The target is Thiamine-binding protein domain-containing protein.

Target sequence: MKRLRVEFTTEPFDLDEAPEHAVVARDVVQNAALDAVDVGPFGNTAEGSSEQVLAAVTELLRRSLDAGATRVSLQVNVIGEDEE

Starting nanobody, numbered sequentially along the chain: QVQLQESGGGLVQAGGSLRLSCTTSGFTGYVFADSWFRQAPGEEREFVGAIFWNLGRTDYADSVKGRFTISRDNAKNTFYLQMNSLKTEDTAVYYCAREERSRGENGELVWGQGTQVTVSS

Modelled complex:
Amino acid sequence: MKRLRVEFTTEPFDLDEAPEHAVVARDVVQNAALDAVDVGPFGNTAEGSSEQVLAAVTELLRRSLDAGATRVSLQVNVIGEDEE
Amino acid sequence: QVQLQESGGGLVQAGGSLRLSCTTSGFTGYVFADSWFRQAPGEEREFVGAIFWNLGRTDYADSVKGRFTISRDNAKNTFYLQMNSLKTEDTAVYYCAREERSRGENGELVWGQGTQVTVSS
Repeated sequence: MKRLRVEFTTEPFDLDEAPEHAVVARDVVQNAALDAVDVGPFGNTAEGSSEQVLAAVTELLRRSLDAGATRVSLQVNVIGEDEE
Repeated sequence: QVQLQESGGGLVQAGGSLRLSCTTSGFTGYVFADSWFRQAPGEEREFVGAIFWNLGRTDYADSVKGRFTISRDNAKNTFYLQMNSLKTEDTAVYYCAREERSRGENGELVWGQGTQVTVSS
């Protein structure tokens, strides 16, 4: 089973006060069963199994857009394989 | 130790061009974003632009859009701000900043010390 990393941002940015869509997207990845979660001023990254990452990506897209994001940019990379 | 150092600032006439450089050292992690900010005397630090290297996304403040461009030279561990069609309103101290990812730790911006850009009429 493949291990994935997702890297993403939600727009528009507000570095003084995080917009609702950024807060929601961060919450999705922090509450998912992902590891190596790294949140920052411009965006977030996380890692996990393909199943967990794809589920989290689906959720963050839905919730971010519902919360007012006008653009979500993301990249998903294969970074290895999980043990069975 | 991680460091960023700006260079290339100076005095330029309105309508002119200037390229700022940000030389980076000591970074070992995954670079999420490189960015530029500026601060005029008595004002708050203002976002100028950022580039998200892996996402392929670039964002600029409306006041500089179309005039400023961020680029990099990985061989020199340097990223740039190309400033064209400069206006007196662009006068400020310019700061570069980098957001690195450290796998499981919150990312923060690392700042340079600043370089002065002065645009005269």

All structures and outcomes here are computed, and none has been checked by experiment.

## Mutant 1: G29S + L55F + E99D + E105K

The binder's Leu55 rests on two target strands, Glu7 to Thr9 and Ser73 to Gln75, while its Glu99 lies along target Gly40 to Phe42 and hydrogen-bonds to the Phe42 backbone. Binder Gly29 and Glu105 make little or no contact.

The four edits leave the predicted hold looser than that of the working design, which for now is the starting nanobody. No reliable pose emerges and no single edit can be blamed. All are dropped.

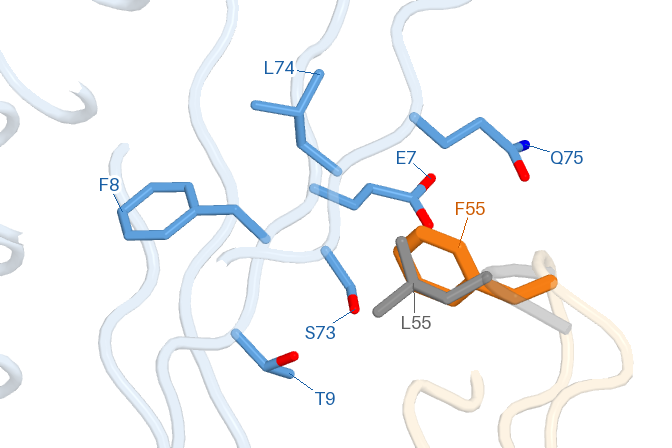
L55F beside target Glu7 to Thr9 and Ser73 to Gln75, with the old side chain gray, the new one orange and target residues blue. Dashes in these pictures mark polar contacts in a single prediction; a bond that most other predictions lack is treated as absent in the text.

## Mutant 2: S35T

This edit adds a methyl group to the binder's Ser35, which touches target Phe42. According to the prediction, the mutant binds much like the working design, so serine stays.

Threonine still meets the ring, while binder Ala33 and Ala50 lose touch with it. A little extra bulk seems tolerable here, but brings no benefit.

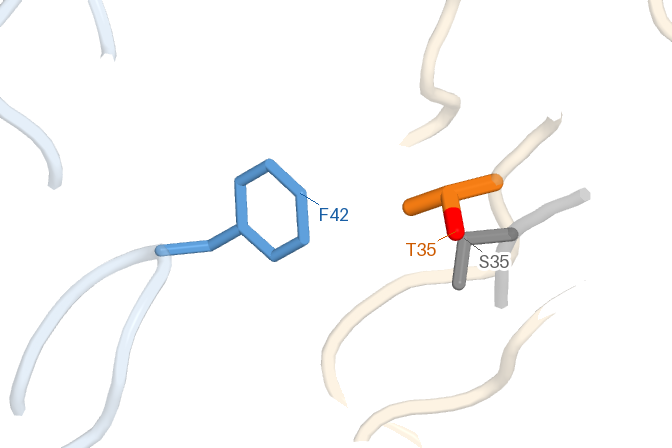
S35T next to target Phe42.

## Mutant 3: L55F + E99N + R101Y + N106D

Besides Leu55 on the target strands and Glu99 beside target Phe42, this mutant alters the binder's Arg101, which forms a salt bridge with target Asp38, and its Asn106, which touches target Val39.

The combination produces far looser predicted binding, with no trustworthy pose, and is discarded. Losing the salt bridge may contribute, but its effect cannot be separated from the rest.

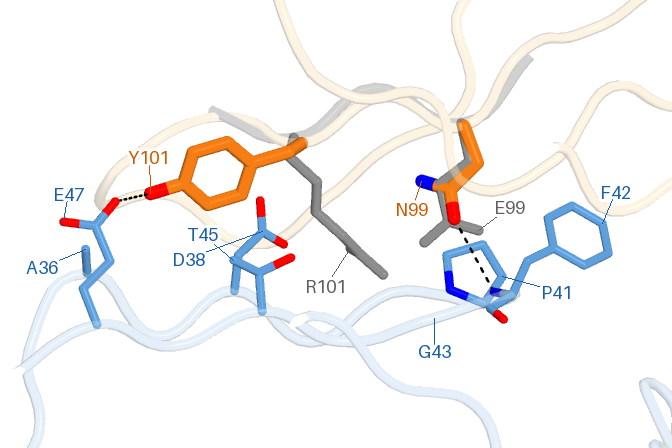
R101Y + E99N near target Asp38, Pro41, Phe42 and Thr45.

## Mutant 4: L55K

Here the binder's Leu55, lying across the target strands around Thr9 and Gln75, changes alone. The computed verdict is detrimental, and leucine stays.

The mutant cannot be placed with confidence. Plausibly, lysine's flexible, charged side chain is a poor substitute for a compact hydrophobic one, since burying a charge is costly even on a fairly polar surface.

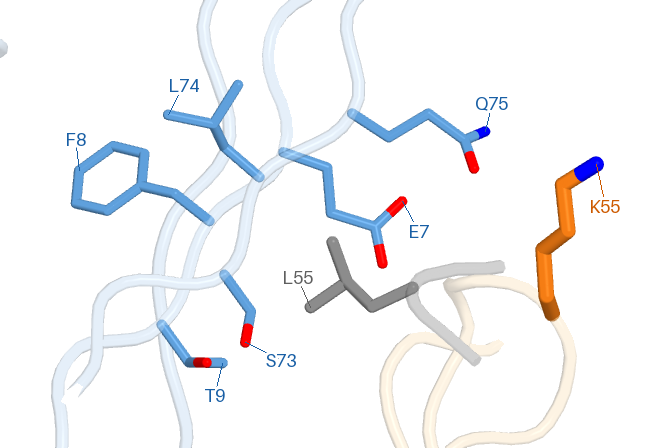
L55K laid onto the working design's pose, with target Glu7 to Thr9 and Ser73 to Gln75.

## Mutant 5: E105V

The binder's Glu105, in its CDR3 loop, only grazes target Val37 and Asp38. With valine there, binding is expected to stay level with the working design.

Valine is just as peripheral, which probably explains why removing the charge matters so little. The edit is not kept.

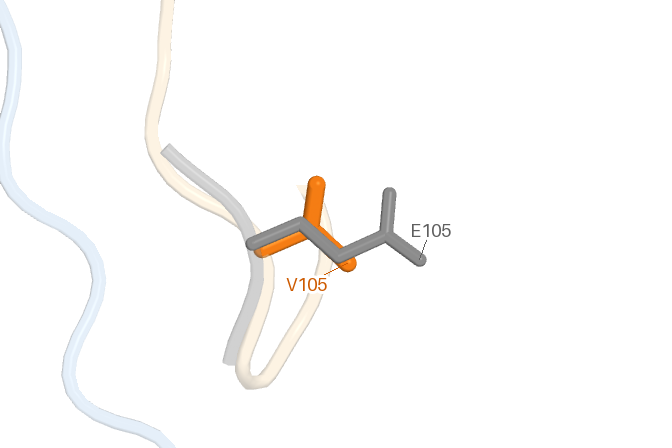
E105V, with no target residue close enough to draw.

## Mutant 6: G107A

The binder's Gly107 uses its backbone to hydrogen-bond with target Asp38 and Val39. G107A leaves the modelled grip about as it was.

Both bonds survive, as main-chain bonds can when a side chain changes, and the added methyl finds no new partner. The working design keeps glycine.

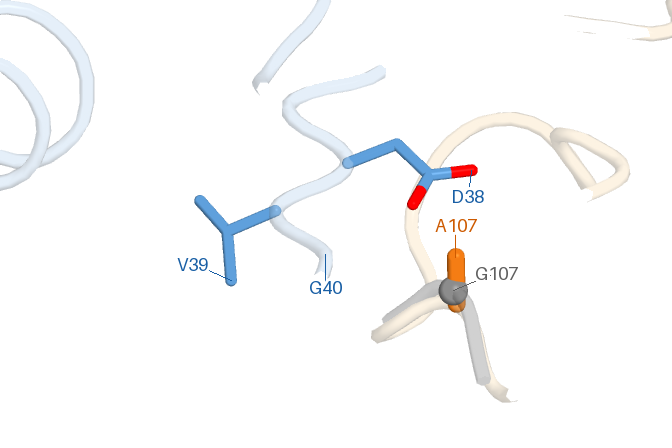
G107A alongside target Asp38, Val39 and Gly40.

## Mutant 7: F32H

The binder's Phe32, in CDR1, spreads its ring over target Glu7, Thr9, Phe42, Gly43 and Thr45. The histidine mutant is predicted to bind far worse than the working design and is set aside.

There is no dependable pose to inspect. Histidine is aromatic but smaller and more polar, so this patch may need a broad nonpolar surface.

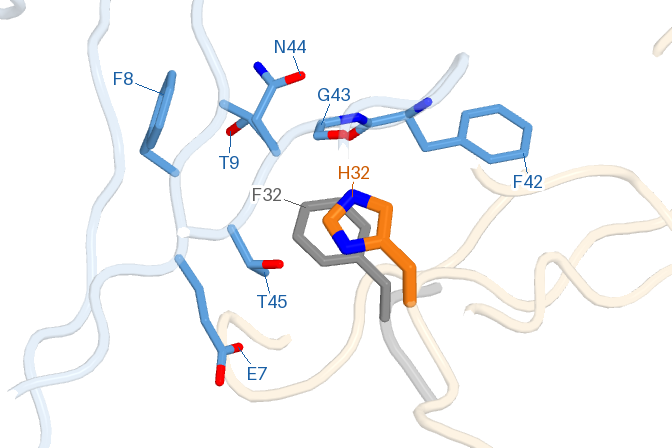
F32H among target Glu7, Thr9, Phe42, Gly43 and Thr45.

## Mutant 8: F32M

The same binder ring, spanning target Thr9 and Phe42, now becomes a flexible hydrophobic chain. F32M produces looser computed binding than the working design, so phenylalanine remains.

Methionine holds on to target Gly43 alone. Being nonpolar apparently is not enough, and the ring's flat shape probably matters too.

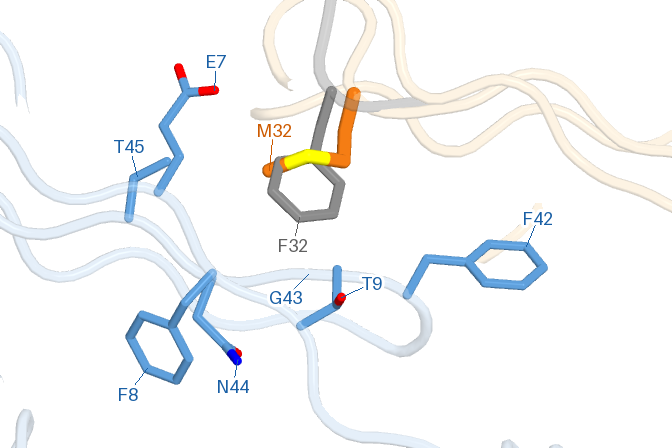
F32M with target Glu7 to Thr9 and Phe42 to Thr45.

## Mutant 9: R57N

The binder's Arg57, in CDR2, forms a salt bridge with target Glu11 but also presses against the like-charged target Arg71. The prediction rates R57N as beneficial, and this mutant becomes the working design.

Asparagine still reaches Glu11, now through a hydrogen bond, and the backbone of binder Thr58 bonds to Arg71. Relief of charge repulsion may help in this setting. Other contacts shift too, including the loss of binder Arg101's salt bridge to target Asp38, so the cause is uncertain.

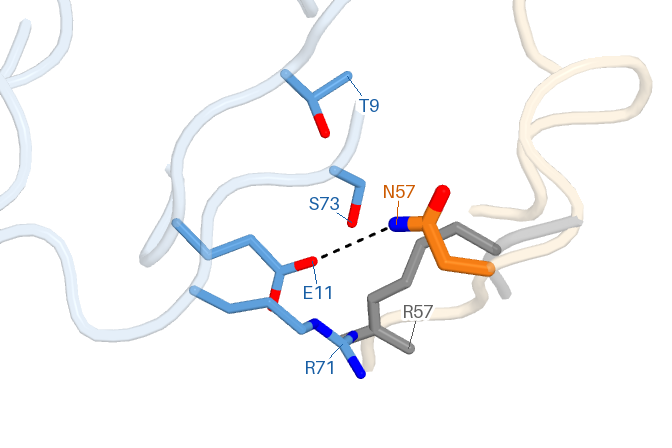
R57N near target Thr9, Glu11, Arg71 and Ser73.

## Mutant 10: R101H

The binder's Arg101 now hydrogen-bonds to the backbone of target Asp38 and Gly43. With histidine in its place, binding is expected to stay about level, and the edit is not adopted.

Histidine nestles against target Asp38, Asn44 and Thr45 and hydrogen-bonds to Thr45. Losses elsewhere, such as binder Phe47's contact with target Phe13, may cancel that gain.

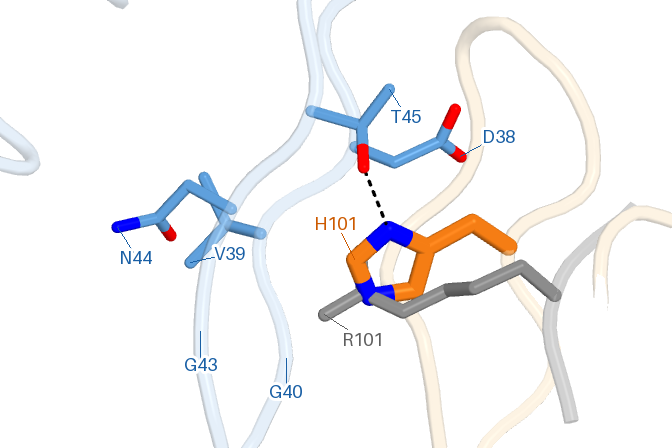
R101H beside target Asp38, Gly43, Asn44 and Thr45.

## Mutant 11: N54K + D59N + E99F + R101Y

The binder's Asn54 hydrogen-bonds to target Glu7 and Gln75, and its Asp59 sits against target Glu11. Its Glu99 and Arg101 both bond to the target's backbone.

These edits leave the predicted hold far looser, with no credible pose, and none is kept. Phenylalanine cannot reproduce Glu99's side-chain hydrogen bond, which is one possible cause among several.

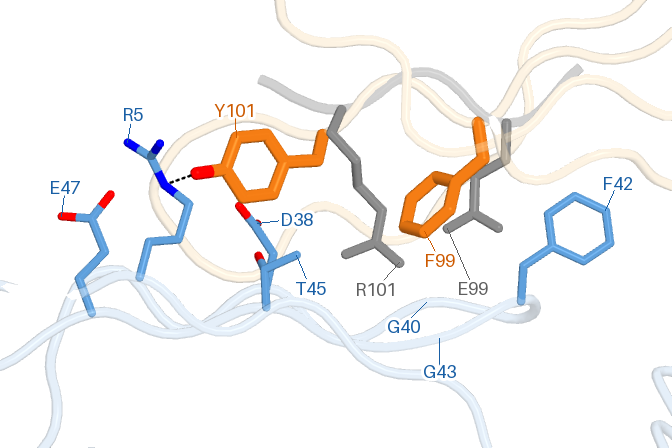
E99F + R101Y near target Asp38, Gly40, Phe42 and Thr45.

## Mutant 12: N54R + N57R + R101H + S102R

The binder's Asn54 bonds to target Glu7 and Gln75, and its Asn57, which reverts to arginine, bonds to target Glu11. In CDR3, Arg101 holds the target's backbone and Ser102 just brushes target Asp38. According to the prediction, this mutant binds better, and all four edits enter the working design.

Arg54 forms a salt bridge with Glu7, despite the nearby target Arg5. Arg57 regains both its bridge to Glu11 and its closeness to target Arg71. His101 bonds to target Thr45, and the backbones of binder Arg102 and Arg103 bond to Asp38. Pairing with the target's acidic residues plausibly helps, but the credit belongs to the set: R101H alone makes little difference, and N57R undoes an earlier gain.

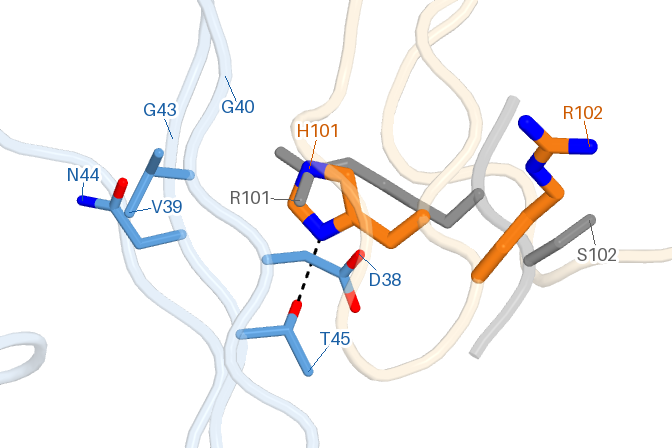
R101H + S102R with target Asp38 to Gly40 and Gly43 to Thr45.

## Mutant 13: R57N + E99T + G104M + G107M

The binder's Arg57 pairs with target Glu11, and its Glu99 bonds to the backbone of target Phe42. Its Gly104 and Gly107 make main-chain hydrogen bonds to target Asp38 and Val39, respectively.

Together the edits produce much looser modelled binding and are dropped. No pose is reliable enough to show why. Threonine may be too short to replace Glu99, or exchanging two glycines for methionines may reshape CDR3.

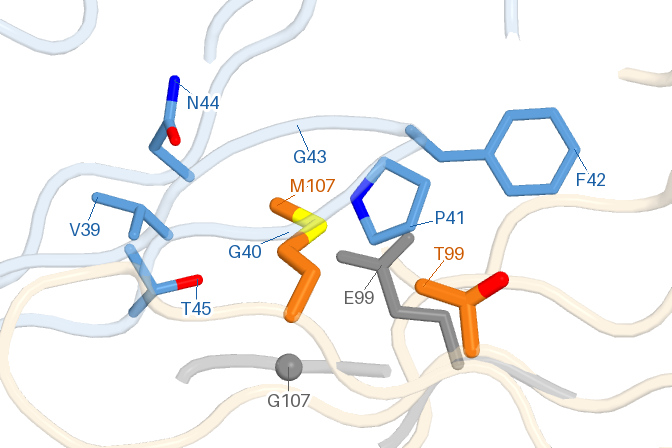
E99T + G107M laid onto the working design's pose, with target Val39 to Thr45.

## Mutant 14: A33I

The binder's Ala33 is one of several small residues around target Phe42. The computed verdict on isoleucine is strongly detrimental, so alanine stays.

Isoleucine still touches Phe42, but binder Ser35 and Ala50 no longer do, and binder Phe32 loses target Thr9. The branched side chain probably takes up room the target's ring needs to settle fully.

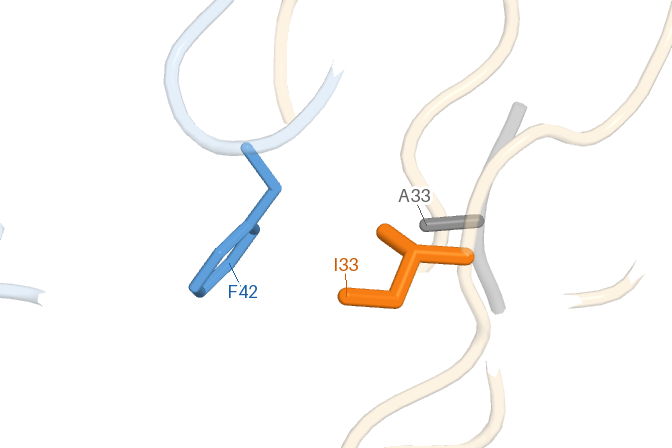
A33I next to target Phe42.

## Mutant 15: Y30R + F32H + S35I + E105K

The binder's Tyr30 hydrogen-bonds to target Glu7, and its Phe32 covers target Thr9, Phe42 and Gly43. Its Ser35 also touches Phe42, while its Glu105 backbone bonds to target Asp38. With all four changed, binding is expected to fall sharply, and the working design stands.

Arg30 gains a salt bridge to Glu7 but sits near target Arg5. His32 retains only Gly43, Ile35 still meets Phe42, and Lys105 loses the backbone bond. F32H is a likely contributor, given its effect alone.

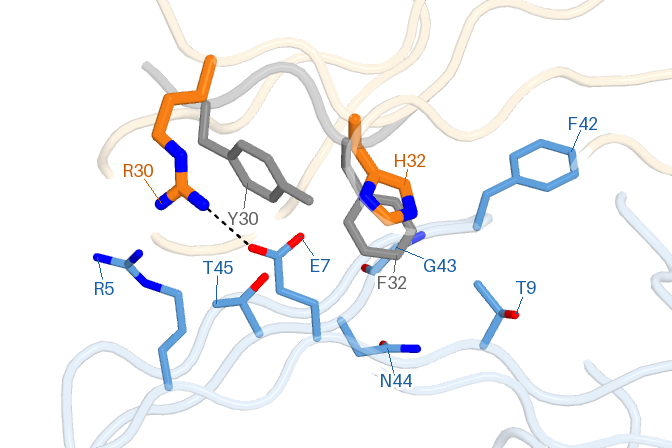
F32H + Y30R near target Arg5, Glu7, Thr9, Phe42 and Gly43.

## Mutant 16: F52N

The binder's Phe52, in CDR2, fits against target Thr9, Phe13 and Phe42. F52N leaves the predicted hold far looser than the working design's and is not kept.

Asparagine makes no lasting contact with the target. A short polar amide seems unable to fill the hydrophobic space beside the target's two rings.

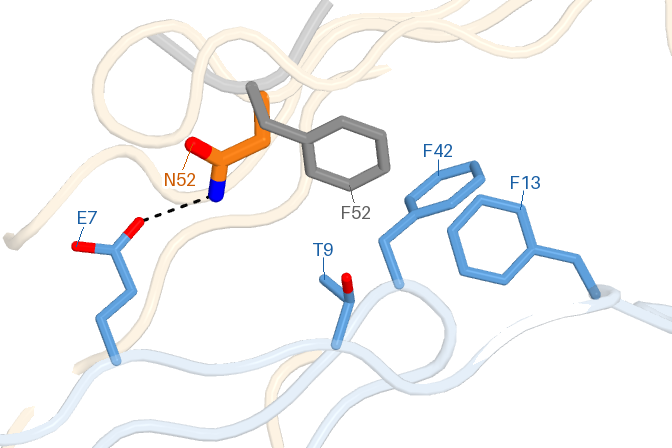
F52N with target Glu7, Thr9, Phe13 and Phe42.

## Mutant 17: F32M

This edit recurs in the current working design, where binder Phe32 touches target Thr9, Phe42 and Gly43. The prediction has the mutant binding worse, so phenylalanine stays.

Methionine reaches target Glu7, Gly43 and Asn44. In both backgrounds it misses Thr9 and Phe42, suggesting that other contacts do not make up for the ring's fit.

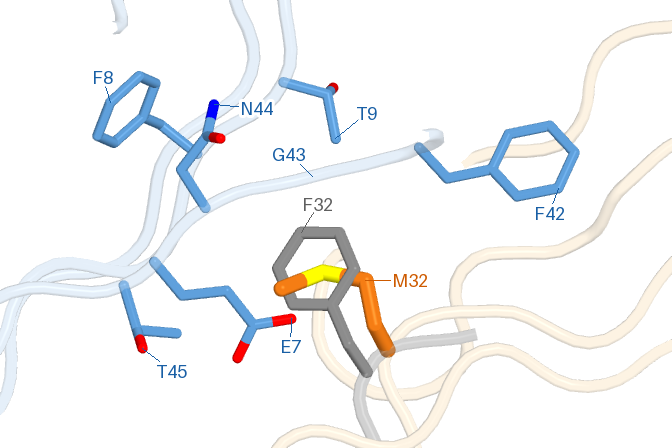
F32M among target Glu7, Thr9, Phe42, Gly43 and Asn44.

## Mutant 18: F52L

Leucine replaces the binder's Phe52 against target Thr9, Phe13 and Phe42. The edit produces tighter predicted binding and joins the working design.

Leucine keeps all of those partners, while binder Phe47 gains contact with target Leu15 and binder Leu55 with Thr9. Taken with F52N, this suggests the position needs hydrophobic bulk but no ring, and the smaller leucine may let its neighbours settle closer.

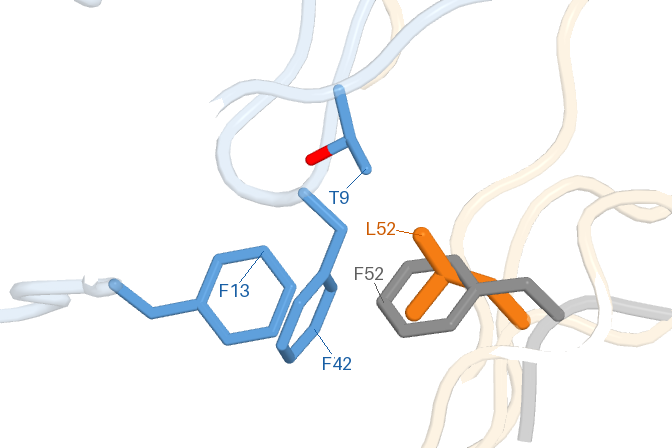
F52L beside target Thr9, Phe13 and Phe42.

## The final design

Mutant 18 is the best overall and is predicted to bind far better than the starting nanobody, with a confidently modelled interface. Its net edits are F52L + N54R + R101H + S102R.

Final sequence: QVQLQESGGGLVQAGGSLRLSCTTSGFTGYVFADSWFRQAPGEEREFVGAILWRLGRTDYADSVKGRFTISRDNAKNTFYLQMNSLKTEDTAVYYCAREEHRRGENGELVWGQGTQVTVSS

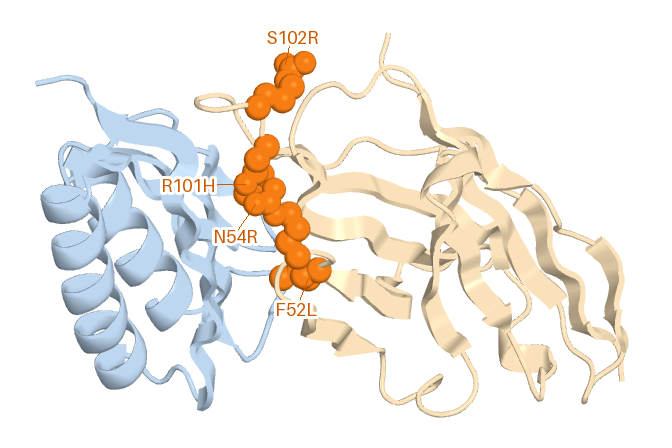
The whole final complex, with the target pale blue, the binder pale orange and side chains that differ from the start as orange spheres.

## What this target wants

The predictions favor a snug, largely hydrophobic pocket for target Phe42. On the binder, that means phenylalanine at 32, a small alanine at 33, serine or threonine at 35, and leucine ahead of phenylalanine at 52. Binder Phe47, Ala50 and Leu109 complete the lining, though none was varied. Nearby, leucine at 55 suits the target's strands better than lysine.

Around that core, the favored design supplies polar partners: Arg54 for target Glu7, His101 for target Thr45, and CDR3 backbone bonds for target Asp38 and Val39. The edits at 54, 101 and 102 show a predicted benefit only as part of a group. Either arginine or asparagine at 57 can engage target Glu11. Binder Glu99 looks worth keeping, since every mutant that alters it fares worse, although it never changes alone.

The predictions disfavor histidine or methionine at binder position 32, extra bulk at 33, a short polar residue at 52 and a positive charge at 55. Valine at 105 and alanine at 107 are tolerated but offer no expected gain.